A phenylalanine surrounded by alanines lies at the centre of this site on an AcrR-family DNA-binding transcriptional regulator from Blastococcus. A leucine extends the nonpolar patch, and arginines flank it.

Target: MIRAVPAPEPVAPPAPPRGQPAEGDAEDRPRGRRKPRGQGIREHRRQQTRARIVDAATDLFDARGFDAVSVVEIAQRAGVVEKTVFNHFPVKEGLVFDADPPMRAALLDAVRRRPAGESVAAAAGSFVVAAVSLLGTPEAADGVARMARVIRGSRTLQVREREILGELTTSLADLIAEETAARPGQIEPWLAAHAVLGLYASLLELARDRVLAGVSGPELAAELRHQGRRGLALLQFGLAGYAKRR

Starting minibinder: MSYKIALKLLEVALDIIEELVKKYKKTTDKKEKKEIVLEAKDYMTYLRIMKYLLSGGKIKLKISKSAKKALIEFLKKNGFSEEDVKAIEEL

Predicted complex (target, then binder):
Amino acid sequence: MIRAVPAPEPVAPPAPPRGQPAEGDAEDRPRGRRKPRGQGIREHRRQQTRARIVDAATDLFDARGFDAVSVVEIAQRAGVVEKTVFNHFPVKEGLVFDADPPMRAALLDAVRRRPAGESVAAAAGSFVVAAVSLLGTPEAADGVARMARVIRGSRTLQVREREILGELTTSLADLIAEETAARPGQIEPWLAAHAVLGLYASLLELARDRVLAGVSGPELAAELRHQGRRGLALLQFGLAGYAKRR
Amino acid sequence: MSYKIALKLLEVALDIIEELVKKYKKTTDKKEKKEIVLEAKDYMTYLRIMKYLLSGGKIKLKISKSAKKALIEFLKKNGFSEEDVKAIEEL
């Protein structure tokens, strides 16, 4: 759960709320037509408020580190009350990890939507390799570096990151177990999930090390993909041929 | 990372795939062609999944008609899924 590029929160389909109460003088109009609703406007405003909160938190965390910044300060900088911040982010760590939190949904969807004949490891591995590779591009590298500095400067964030990774591993294991009709006690779903998330965590740390060293661009993206594919090949063939004595 | 950066990375993924298609057309070496297809598969997986998650599939990414046609032909020739083809057709 350490992707710098989370997906947006799941967007509820626009529920058709009841239209505005009719004014006193109802005009004759087709009954089957509903006005475009203010629900899109409310969702837009909610996302703008969320973005202001995230921007404020990001700036403050970058300047002073995660531990030294209070939610009150974030609220003040974002121009909202503290309750509004908590409505969007129930815990402070969420301002780092859940600002745009699609990784769990994206990884699970990559498995659920895999083409016929494709293994879980291949589908999840392809997604992970591409996602981390893109973190090396100039478009992402500055954000990755800033987030890496913030996380590495806070034990609280490091602990939370490990918890999130564990939760994602469990979710993937459960999905694999369900799709393979695994019996209680079968360890293969857990092993596969750990392998995929171990690949992800290793690649993410490599990406962070590189961007913190000031490296970015197509060459870094290619390096990250290359290392990811080597790691995925290791998982595919196990360790039998790895480090054989000459 | 902001929603804006995530959208930008979708654009980057599509650009990478387009360049891979161009490289594929210029290459005669069978091993290199297979490597290009494998690379394209990684970025197509990312594109398909993230396009859906970021706006329920309604994101408009810019791609010329000729590039789109070339990409669809590449996907079909190399055994990519119907889901991958559809993700590009919807652009």

All structures and shifts in binding described here are predictions rather than measurements. The binder lays helix 2 across the patch, with helix 1 alongside. Each mutant is built on, and compared with, the parent sequence, meaning the best design so far.

The first mutant is Y3R+I49T+S55G+E83Q. Of the residues replaced, only Ile49 in helix 2 makes steady contact, against target Ala106, Asp109, Ala110, Arg113 and Phe127. Computed binding goes up, and this becomes the parent sequence. The smaller Thr49 keeps the alanines and Phe127, while Gln83 in binder helix 4 hydrogen-bonds to the Arg113 backbone, as binder Arg48 did before. Either could help, but neither is tested alone.

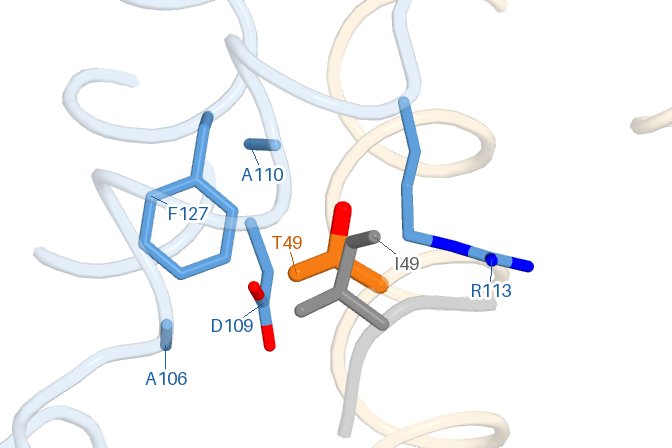
I49T beside target Asp109 and Phe127, with the old side chain gray, the new one orange and target residues blue. Each close-up shows one of several predicted models, with close polar atoms joined by dashes; a bond that most other predictions lack is treated as absent in the text.

I5M alters a helix 1 residue that only grazes target Glu139. Predicted binding holds level, so the parent sequence stays. Methionine does rest against Glu139, but nonpolar contact with a charged residue probably adds little.

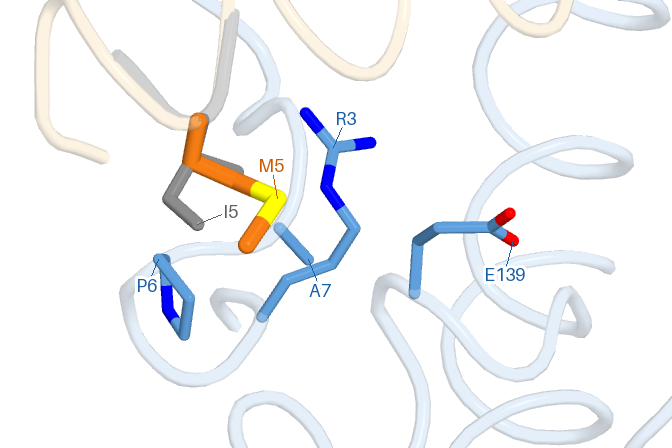
I5M near target Pro6 and Glu139.

In M1E+E39Y+T45Q+R48Y, the binder's terminal Met1 has no steady partner, while in helix 2 Glu39 meets target Arg225, Thr45 meets Ser126 and Phe127, and Arg48 meets Pro115. The combination is predicted to weaken binding. The new tyrosines find target arginines and Gln45 bonds to the target's Ala110 backbone, but Glu1 approaches the like-charged target Asp55, and binder Lys41 and Asp42 lose salt bridges to Glu118 and Arg225. Poorer charge pairing may outweigh the gains.

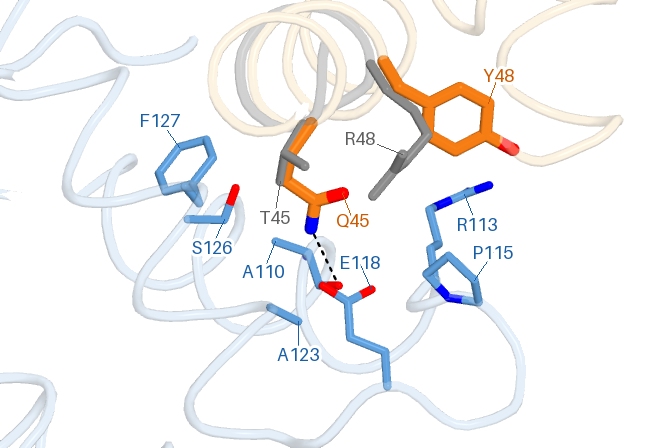
T45Q and R48Y among target Ala110, Arg113, Pro115 and Phe127.

D42Q removes the charge from a helix 2 aspartate that hydrogen-bonds to target Ser126 and pairs with Arg225 and Arg229. Computed binding goes down. Glutamine merely lies against target Ser126 and Val129. Binder Glu39 takes over the arginines, so the loss suggests that the exact placement of the carboxylate matters.

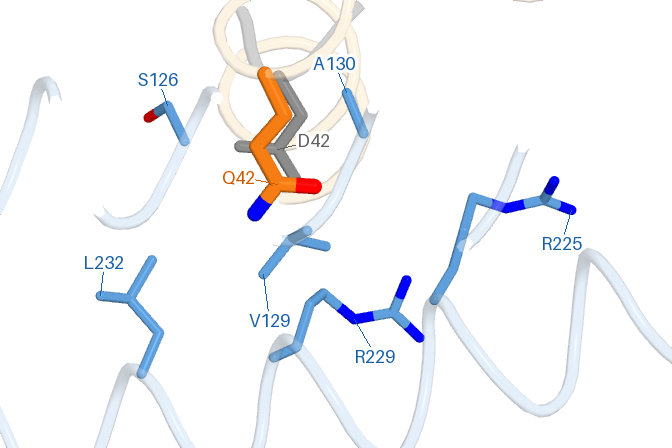
D42Q facing target Ser126, Arg225 and Arg229.

A6S adds a hydroxyl to a helix 1 alanine with no steady target contact. It is predicted to stabilize the complex and joins the parent sequence. Ser6 hydrogen-bonds to the backbone of target Asp100, which binder Met1 and Arg3 now also engage, and binder Glu39 gains a salt bridge to Arg225. A small polar group seems to fasten the binder's N-terminus to this target loop.

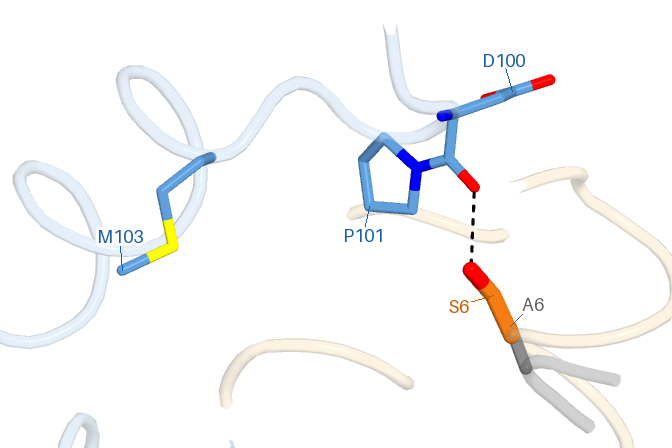
A6S beside target Asp100, Pro101 and Met103.

Y46E replaces the helix 2 ring covering target Phe127, Ala130, Ala131 and Leu134. Computed binding drops sharply, and the mutant cannot be placed on the target with confidence. Its contacts are therefore unknown, though burying a charge in this nonpolar patch should be costly.

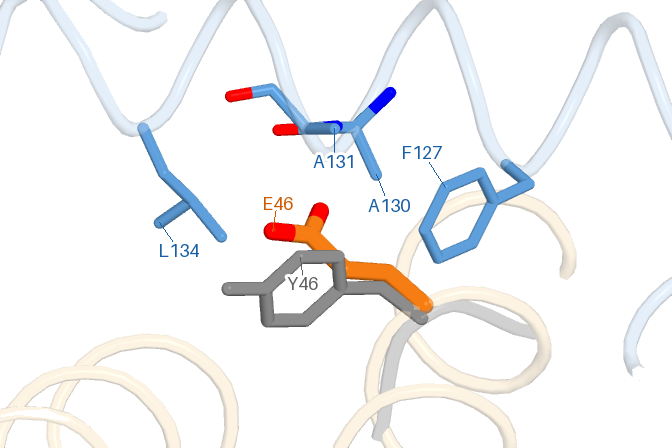
Y46E laid onto the parent sequence's pose, by target Phe127, Ala130, Ala131 and Leu134.

Y43E makes the same swap a turn earlier, where tyrosine leans on target Ala130, Leu134 and Arg225 and hydrogen-bonds to Ser133. The change is predicted to destabilize the complex. Glutamate scarcely reaches those partners, and binder Asp42 loses its bridge to Arg225. Even beside an arginine, a ring apparently serves better than a charge.

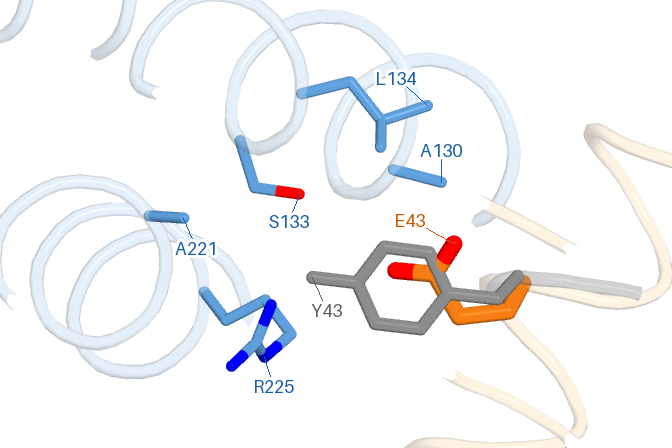
Y43E near target Ala130, Ser133, Leu134 and Arg225.

R3M+S6W+L9F+E39R spans helices 1 and 2. Binder Arg3 touches target Gln47 and Asp100, Ser6 bonds to Asp100, Leu9 sits on Leu134 and Ala140, and Glu39 pairs with Arg225. Binding is predicted to weaken greatly. The binder shifts, and although Phe9 keeps leucine's partners, the links to Asp100 vanish and Arg39 faces the positive Arg225. Lost anchoring and repulsion plausibly share the blame.

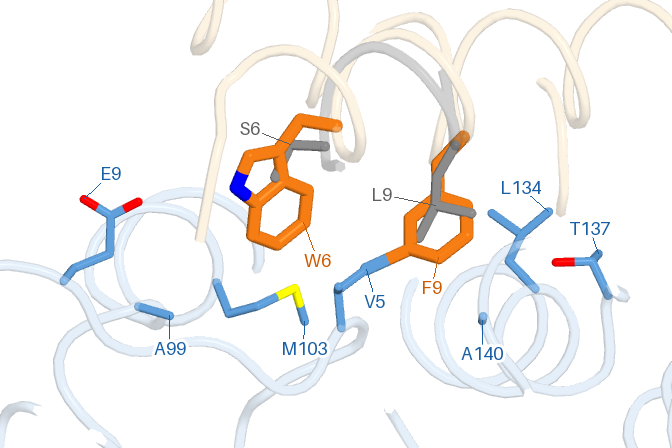
L9F and S6W amid target Met103, Leu134 and Ala140.

L53Y enlarges a helix 2 leucine nestled against target Pro101, Ala105, Ala106 and Asp109. Computed binding falls. Tyrosine trades Pro101 for target Pro10, and the binder's N-terminal region lets go of Asp100, perhaps because the ring crowds that loop.

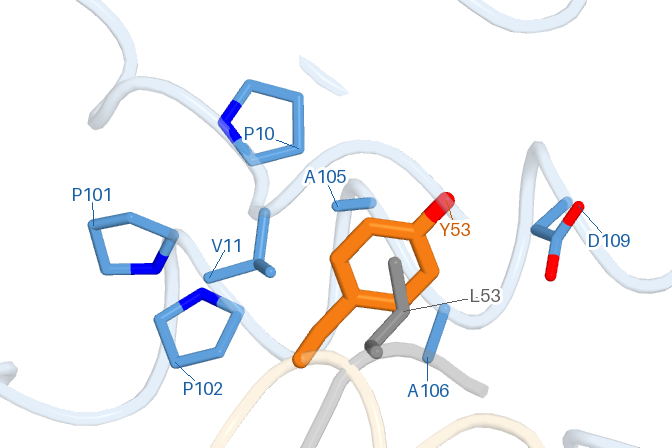
L53Y near target Pro10, Pro101, Ala105 and Asp109.

L38E+L53A+Q83M+A87T shrinks that same leucine. It also replaces helix 2's Leu38, which rests on target Arg229, and helix 4's Gln83, bonded to Arg113, and Ala87, which has no steady partner. Predicted binding is about unchanged, and the parent sequence is kept. In a shifted pose, Glu38 forms a salt bridge with Arg229, Ala53 touches target Pro102, and Met83 meets Arg113 without a hydrogen bond. The Asp100 links go, but binder Met1 finds backbone partners nearby, so gains may offset losses.

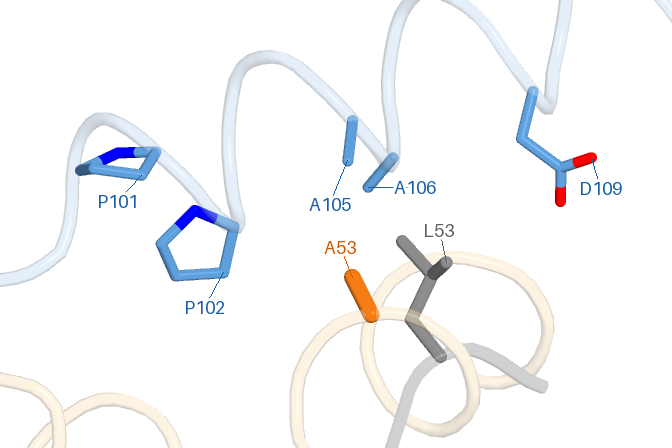
L53A beside target Pro101, Pro102 and Ala105.

S81A trims a binder loop serine lying against target Pro115. Computed binding hardly moves, and the change is not kept. Alanine makes the same contact, suggesting that the hydroxyl is dispensable.

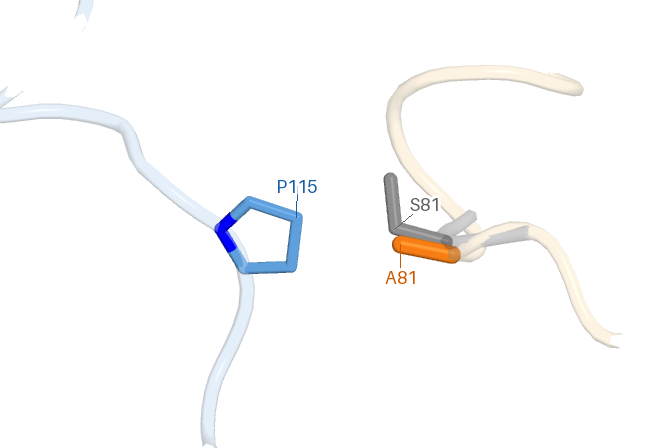
S81A next to target Pro115.

R3Y+S6A+I16H+T49S changes the helix 1 side chains at target Asp100, along with binder Ile16, which brushes Leu134, and Thr49, which sits among Ala106, Asp109, Ala110 and Phe127. This mutant is predicted to destabilize the complex. The pose moves: Tyr3 finds target Asp98, His16 has no steady partner, and Ala6 loses serine's bond. Ser49 hydrogen-bonds to Asp109 and the Ala110 backbone but leaves Phe127. The new polar contacts apparently cannot repay these losses.

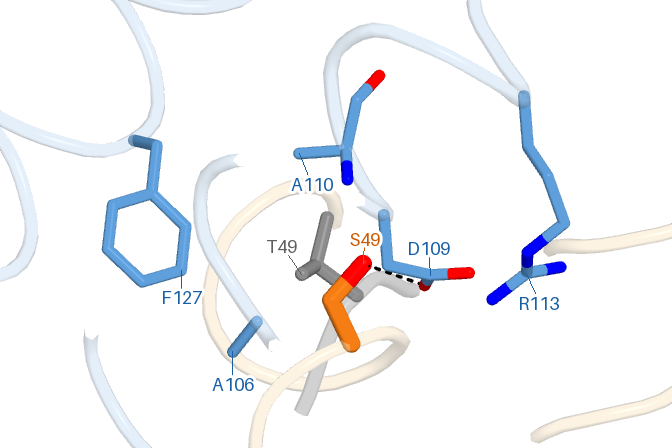
T49S among target Asp109, Ala110 and Phe127.

In M1F+R3Q+R48Y+L53F, the outgoing Met1 makes backbone bonds to target Asp98 and Asp100, Arg3 touches Gln47 and Asp100, Arg48 bonds through its backbone to Arg113, and Leu53 adjoins Pro101. Computed binding goes down steeply. The binder shifts, the first three positions lose those partners, Phe53 leaves Pro101 for other target prolines, and binder Ser6 releases Asp100. A ring at position 53 may again disturb the loop, though its share cannot be separated.

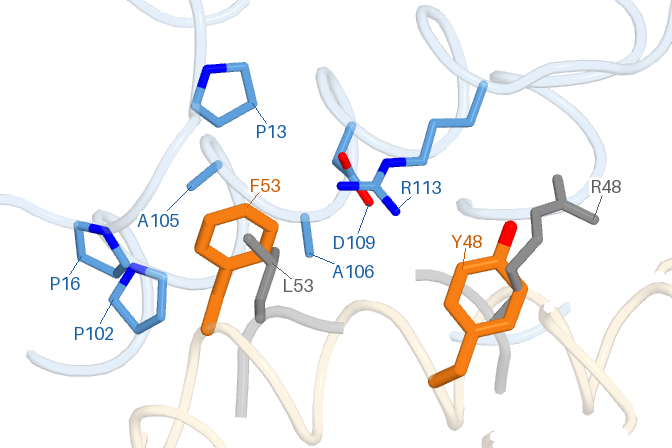
L53F and R48Y near target Pro102, Asp109 and Arg113.

R3K+S6L+L9M+L38A revisits the binder's contacts with target Asp100 (Arg3 and Ser6), Leu134 and Ala140 (Leu9), and Arg229 (Leu38). Together the changes are predicted to weaken binding. Met9 retains its partners, but Lys3 and Leu6 make no steady contact and Ala38 hardly reaches Arg229. Releasing the target loop is one likely cost.

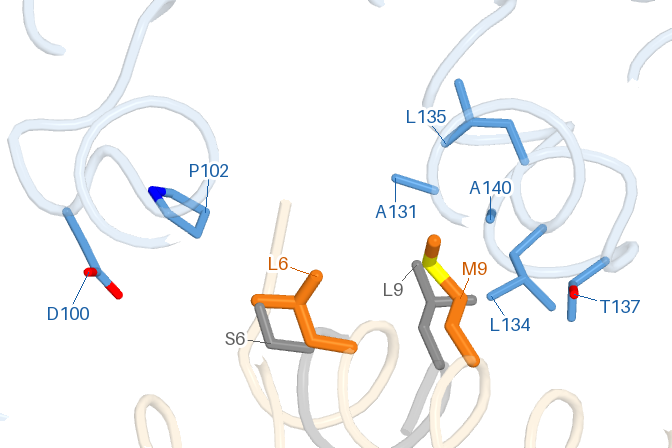
L9M and S6L near target Asp100, Leu134 and Ala140.

L9S puts a small polar residue in place of the helix 1 leucine on target Leu134 and Ala140. The complex is predicted to be strongly destabilized. Serine only skims Leu134, and the Asp100 contacts disappear too, suggesting that leucine's nonpolar bulk positions the whole helix.

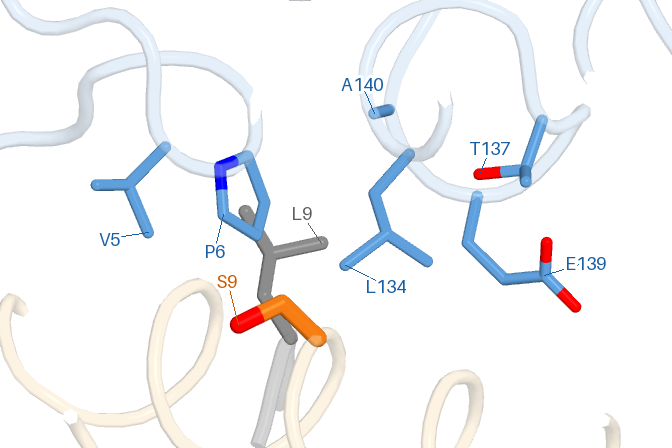
L9S beside target Leu134 and Ala140.

The best design overall carries Y3R+A6S+I49T+S55G+E83Q. Its interface is modelled with confidence, and its computed binding is far above that of the starting minibinder.

Final sequence: MSRKISLKLLEVALDIIEELVKKYKKTTDKKEKKEIVLEAKDYMTYLRTMKYLLGGGKIKLKISKSAKKALIEFLKKNGFSEQDVKAIEEL

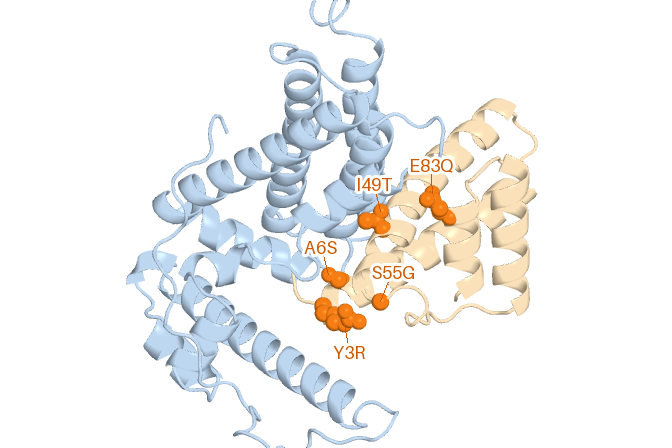
The final complex, with the target pale blue, the binder pale orange and side chains that differ from the start as orange spheres.

For this target, the predictions favor a nonpolar centre, with binder Tyr46 over Phe127, Tyr43 reaching Leu134 and Ser133, and Leu9 on Leu134 and Ala140. Around it they favor precisely placed polar groups: binder Asp42 between target Arg225 and Arg229, and the small hydroxyl of Ser6 at the Asp100 backbone. Binder Thr49 and Gln83 suit the region near target Phe127 and Arg113, though their support comes only from combined changes. The predictions argue against putting a charge in place of either central tyrosine, neutralizing Asp42, making position 9 small and polar, or placing an aromatic ring at 53, and less directly against bulk at 6 or a positive charge at 39.